# Minibinder design against a Planococcaceae protein-tyrosine phosphatase

Target phosphatase: MKIFFVCTGNTCRSPMAEAILAAKGSSGIEVRSAGIFAGAAPLSENAQAVLAEQNIAFSHMAKPVKPEDVQWANLILTMTAGHRNILMQSYPEAASRIYTLKEFVDGSREDVSDPYGGSLSTYRQTFDELNQLIDKLVDKIEKE

Starting binder: QPSRIRRYMEVGNDNGGELATVPVFDVPEDDPEEEQEWSLDATESLAREVERHMGVRVDVRVEIVN

Structure prediction before any mutation:
């Protein structure tokens, strides 16, 4: 199962989601992340700090969404409905494979909160939210 | 045959210069009002997020396309 996480800048939410899923070590799951408006930037300092607190080793440089990533993915999971909508518009052939993360795991219309510019405490909250959602994601994928 | 309502973002710098126009999502004009409001709210939230991340001005625009 090839999972592709998408957010805005690929320095906060989507790389933390990638790191969390990769750290679970689930056989048969491959993961990537990218940003719709990503520049060449490292993982944010607070995201790095939270991953280190959780003993998750992760090296990352932000990258933009590319057609190759969309083609590669079996499932595209965005942090927000806005991300989902712009990807569906840009890649209509993939529309049936694009969901928000919360929609896919919970059927919720809510977004994953953007921690950008926030405190370390804000990033911890986002990490905890992502970790719970990704546990549900793994459970859903492993069902037949 | 309903017209479509296009949501797009006009991205500019703080000096009012235009950097880009980004189409976000088209919806049928006859979609339920709740769905149209939800999709517009999603576009507005994305616009505010892009402003924070990139230090740019983002205006959400709406137009009818046939």
């Amino acid at each position: 199962m090839k999972i592709f996480f998408v957010c805005t800048g690929n320095t906060c939410r989507s790389p933390m989601a990638e790191a969390i899923l990769a750290a679970k070590g689930s056989s048969g799951i491959e993961v990537r992340s990218a940003g719709i408006f990503a520049g060449a930037a490292p993982l944010s300092e607070n995201a790095q700090a939270v991953l280190a607190e959780q003993n998750i080793a992760f090296s990352h440089m932000a990258k933009p969404v590319k057609p190759e990533d969309v083609q590669w993915a079996n499932l595209i999971l965005t942090m927000t409905a806005g991300h989902r909508n712009i990807l569906m518009q840009s890649y209509p052939e993939a529309a049936s494979r694009i969901y928000t993360l919360k929609e896919f795991v919970d059927g919720s219309r809510e977004d994953v909160s953007d921690p950008y510019g926030g405190s370390l405490s804000t990033y911890r909250q986002t990490f905890d939210e992502l970790n719970q959602l990704i546990d549900k994601l793994v459970d859903k994928i492993e069902k037949e | 045959q309903p017209s479509r309502i296009r949501r797009y973002m006009e991205v500019g710098n703080d000096n009012g210069g235009e950097l880009a126009t980004v189409p976000v999502f088209d919806v049928p004009e006859d979609d339920p009002e709740e769905e149209q409001e939800w999709s517009l709210d999603a576009t507005e939230s994305l616009a505010r997020e892009v402003e924070r991340h990139m230090g740019v001005r983002v205006d959400v625009r709406v137009e009818i396309v046939n």

All structures and binding effects described here were computed, not measured.

## 1. M9W and E49Q

Binder M9 lay against target F37. Binder E49 formed a salt bridge with target R13, hydrogen-bonded to T8 and H83, and sat near the like-charged D114. Changing both was predicted to be very harmful relative to the starting design, the first reference. The binder could not be placed reliably. Added bulk or lost charge could have been responsible.

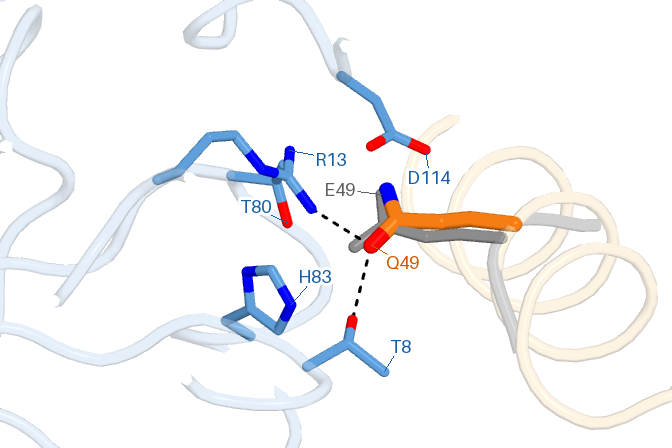
E49Q beside target T8, R13, T80, H83 and D114, with the old side chain gray, the new one orange and the target blue. These views use one predicted model apiece and draw its polar contacts as dashes; the text goes by what most predictions agree on, which may be fewer bonds.

## 2. E49P and R52L

These changes replaced the binder helix residues that formed salt bridges with target R13 and D114, respectively. The variant scored far below the reference. No dependable binding mode emerged, plausibly because both charges were gone and proline disrupts helices.

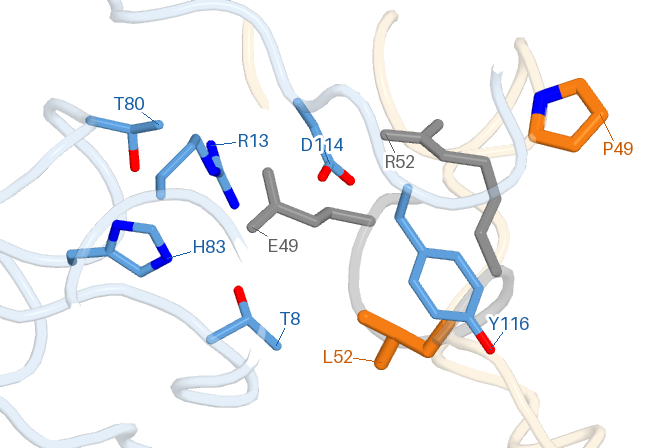
E49P and R52L, overlaid on the earlier pose, near target T8, R13, H83, D114 and Y116.

## 3. G12R

G12, in the binder's first strand, had no lasting contact with the target. Arginine was predicted to be harmless but brought no gain, so it was not kept. It too formed no persistent contact.

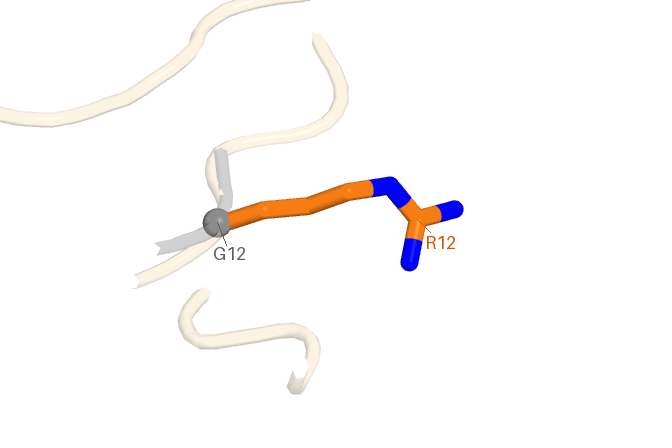
G12R, with no target residue close enough to draw.

## 4. A42E and M54P

In the binder helix, A42 rested against target A81 and M54 against target F37. The pair of changes was predicted to destabilize the complex severely. The binder's placement became uncertain. A charge at a close nonpolar contact or a proline in the helix could explain this.

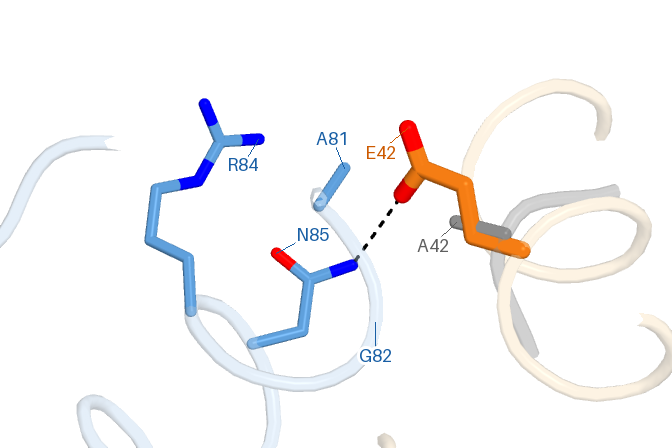
A42E near target A81, G82, R84 and N85.

## 5. D26Y

D26, in the binder's second strand, hydrogen-bonded to target Q89 through both backbone and side chain. Tyrosine was inferior by the score. It leaned against Q89 without those bonds, and binder F25 lost touch with target M88. The bulky ring may have fitted poorly here.

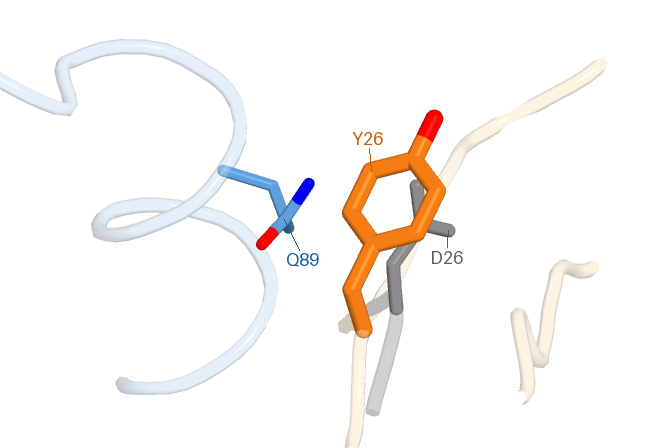
D26Y next to target Q89.

## 6. E49V

This change alone replaced the binder glutamate that engaged target T8, R13 and H83. It was predicted to be highly harmful. No reliable pose was found. Valine is short, uncharged and poorly suited to helices, and its effect suggested that the glutamate anchored the interface.

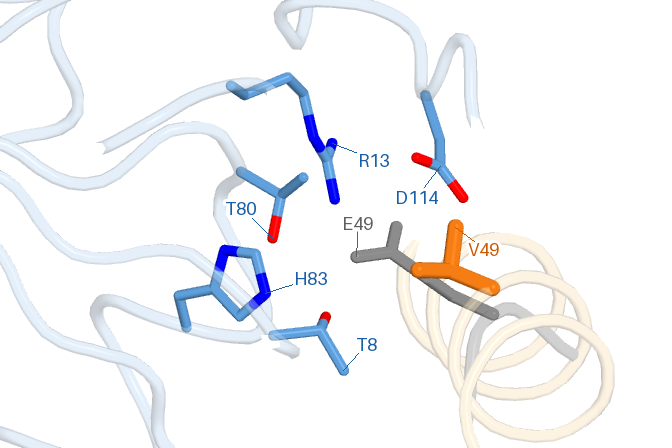
E49V among target T8, R13, T80, H83 and D114.

## 7. F25Y and S39G

Binder F25 lay against target N85 and M88, while binder S39 grazed N85. The variant scored level with the reference and was set aside. Y25 only brushed N85 and Q89, G39 made no lasting contact, and binder D26 lost its bonds to Q89. Binder E34 and E37 replaced E35 in pairing with target R109, and binder W38 gained a backbone hydrogen bond to N85. Gains and losses may have cancelled.

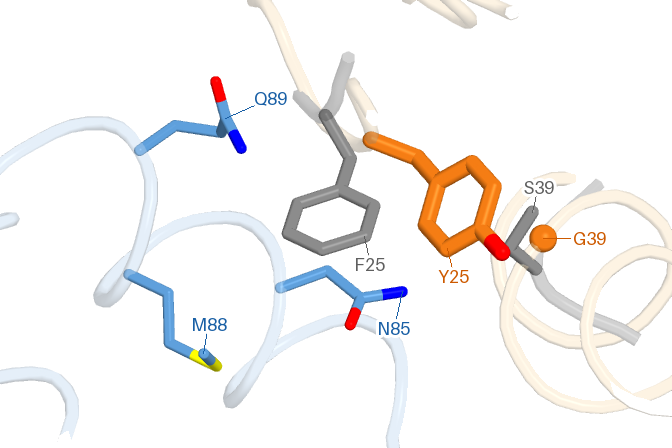
F25Y and S39G near target N85, M88 and Q89.

## 8. D41N

D41, in the binder helix, had no regular partner on the target. Asparagine was predicted to be helpful, and this variant became the reference. N41 had no partner either, so contacts did not explain the gain. Removing a charge from an acidic helix may have eased repulsion.

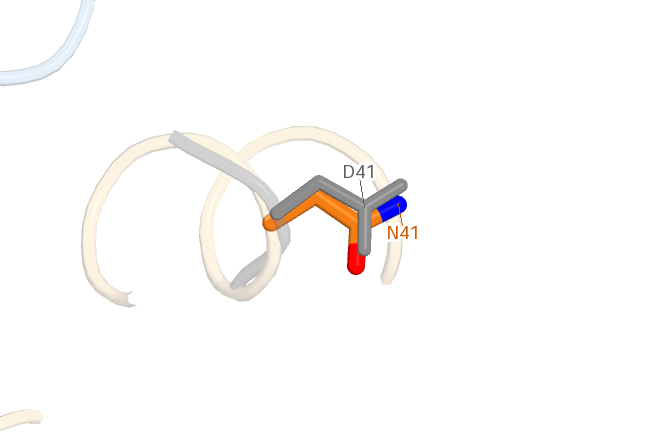
D41N, with no target residue within drawing range.

## 9. M9N and M54Q

Both binder methionines pressed against target F37. With both changed, the variant was greatly inferior by the score. N9 lost the contact and Q54 scarcely reached the ring, while the binder's second strand lost contacts with target I86, M88 and Q89. Polar amides were probably poor cover for an aromatic side chain.

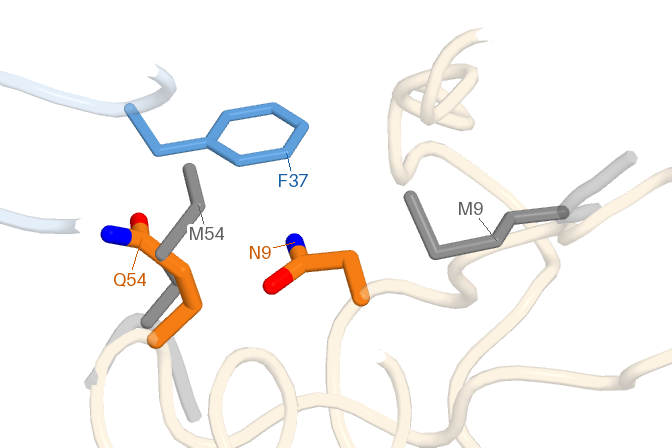
M9N and M54Q around target F37.

## 10. W38Q

W38, in the binder helix, lay across target A81, R84 and R109. Glutamine was predicted to be harmless, and the reference stood. Q38 hydrogen-bonded to R109, and binder V22, V24 and L46 gained contacts as F25 and D26 lost some. These exchanges may have made up for the missing ring.

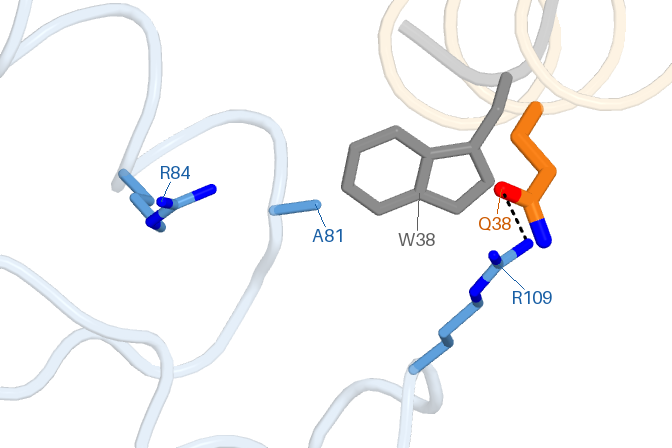
W38Q beside target A81, R84 and R109.

## 11. F25L and H53W

Binder F25 touched target N85 and M88. Binder H53 sat against target T8, D114 and Y116 and hydrogen-bonded to D114. Together the changes were predicted to destabilize the complex. L25 kept the old contacts, while W53 touched T8, G9 and Y116 but lost D114. That loss was a plausible cause, though the histidine change was not tested alone.

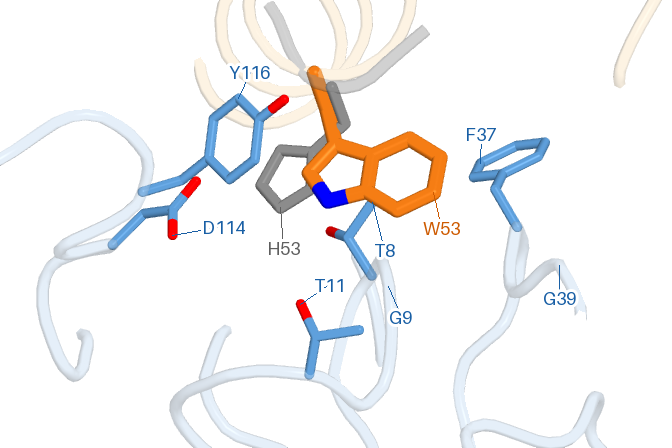
H53W near target T8, G9, F37, D114 and Y116.

## 12. D31E and S39A

D31, in a binder loop, had no persistent target contact, and binder S39 only skimmed target N85. The variant scored above the reference and replaced it. Neither new residue held a contact, but binder V22 reached target I86, and binder V24 touched G82 and formed a backbone hydrogen bond to Q89. Binder F25 lost M88 and D26 lost its bonds to Q89, which thus seemed dispensable. Alanine may have steadied the helix, but neither change was isolated.

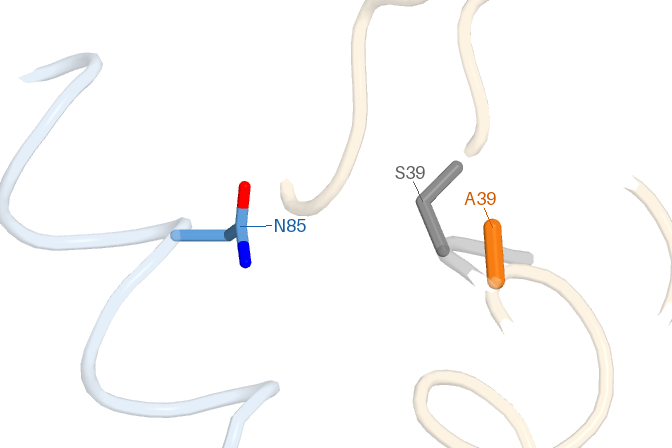
S39A next to target N85.

## 13. M9K and A42E

Binder M9 rested on target F37, and binder A42 now only just reached target A81. This combination was predicted to be harmful. K9 lost F37, while E42 met A81 but lay near the target's acidic D111. Lost nonpolar contact and charge repulsion could both have contributed.

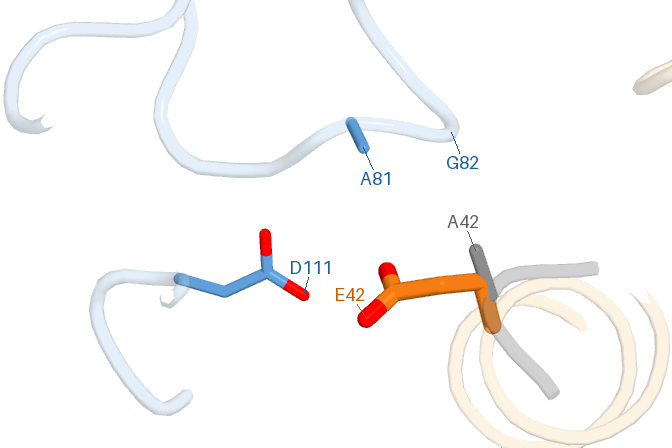
A42E near target A81, G82 and D111.

## 14. D26S and E49N

Binder D26 now touched target Q89 only lightly, while binder E49 retained its bonds to target T8 and R13. The score placed the variant far below the reference. S26 made no lasting contact. N49 hydrogen-bonded to T8, R13 and D114, but the salt bridge was gone and binder H53 lost D114. Neutral hydrogen bonds apparently could not replace the charge.

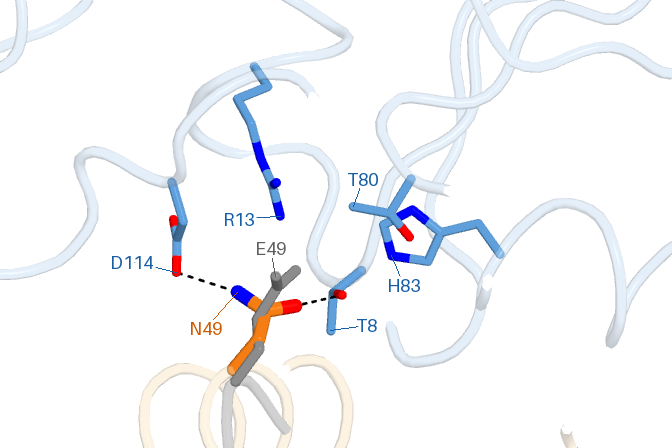
E49N among target T8, R13, T80, H83 and D114.

## 15. G12R, Q36Y and L46I

Binder G12 and Q36 had no regular target partners, while L46 in the binder helix nestled against target G82, H83 and I86. The variant was superior by the score and became the reference. I46 kept the same neighbors, and R12 and Y36 gained none. Binder P23 met target Q89 and A42 settled against A81, while V24 and F25 lost contacts. Isoleucine may have fitted better, but no single change could be credited; G12R alone had been neutral earlier.

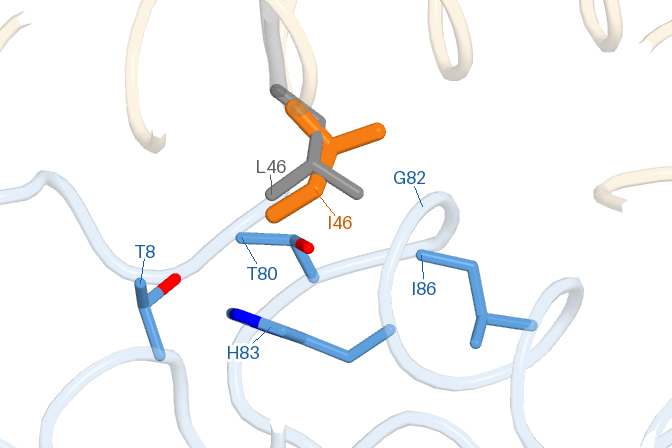
L46I near target T8, T80, G82, H83 and I86.

## 16. V24I, F25K and E49P

Binder V24 lay against target I86, F25 grazed target Q89, and E49 paired with target R13. These changes were predicted to destabilize the complex greatly. The binder adopted a different pose, with K25 against target Y116, I24 brushing T8 and Y116, and P49 lacking any lasting contact. Losing the glutamate was a likely cause, as in variant 6.

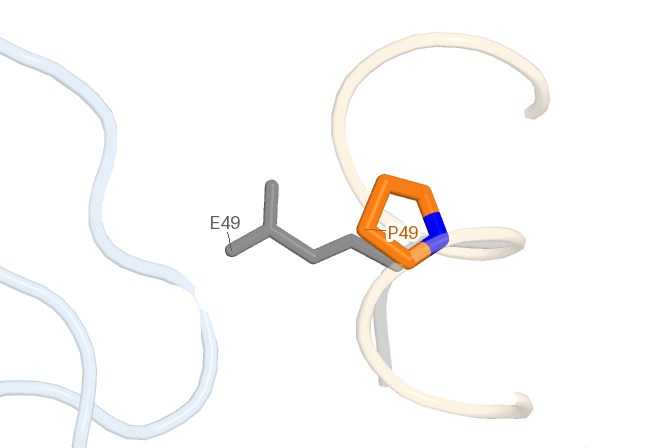
E49P, with the old binder overlaid on the new pose and no target residue near enough to draw.

## 17. I46V and M54I

Binder I46 touched target G82, H83 and I86, and binder M54 touched target F37. The variant scored below the reference and was dropped. V46 no longer reached H83, although binder E49 gained a hydrogen bond to it. I54 kept F37, but binder V22 lost it. The shorter-reaching side chains may have loosened the packing.

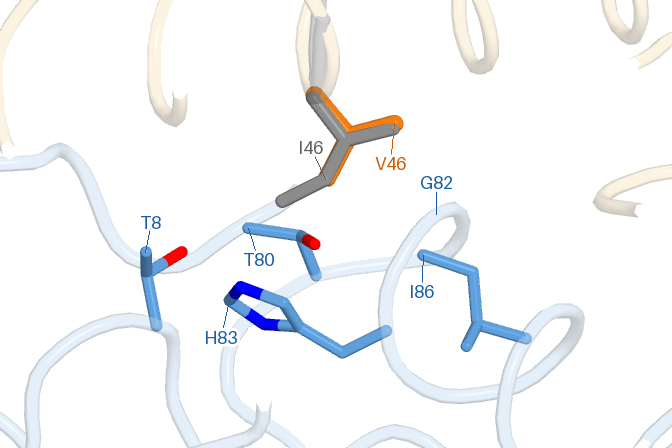
I46V near target T8, T80, G82, H83 and I86.

## The final design

Variant 15 was the best overall and scored far above the start, with a confidently predicted interface. It carried G12R, D31E, Q36Y, S39A, D41N and L46I.

Final binder: QPSRIRRYMEVRNDNGGELATVPVFDVPEDEPEEEYEWALNATESIAREVERHMGVRVDVRVEIVN

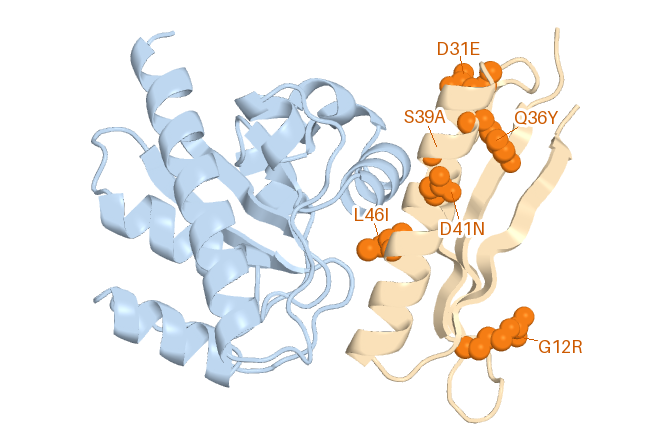
The final complex, with the target pale blue, the binder pale orange and the changed side chains as orange spheres.

## What the target wants

The predictions most clearly favored glutamate at binder position 49, paired with target R13 and hydrogen-bonded to T8. Every variant that replaced it scored far lower. Nearby, the best design kept binder R52 and H53 as partners for target D114.

They also favored nonpolar cover for target F37, supplied by binder M9, V22, V50 and M54, and for the target helix from A81 to I86, met by a small A42 and hydrophobic I46 and V24. Binder E35 and W38 engaged target R109, though position 38 tolerated glutamine. Apart from L46I, the retained changes lay at positions with little or no target contact.

The predictions argued against tyrosine at binder position 26. From combined changes only, they also disfavored polar residues facing F37, glutamate at 42, tryptophan at 53 and proline in the binder helix.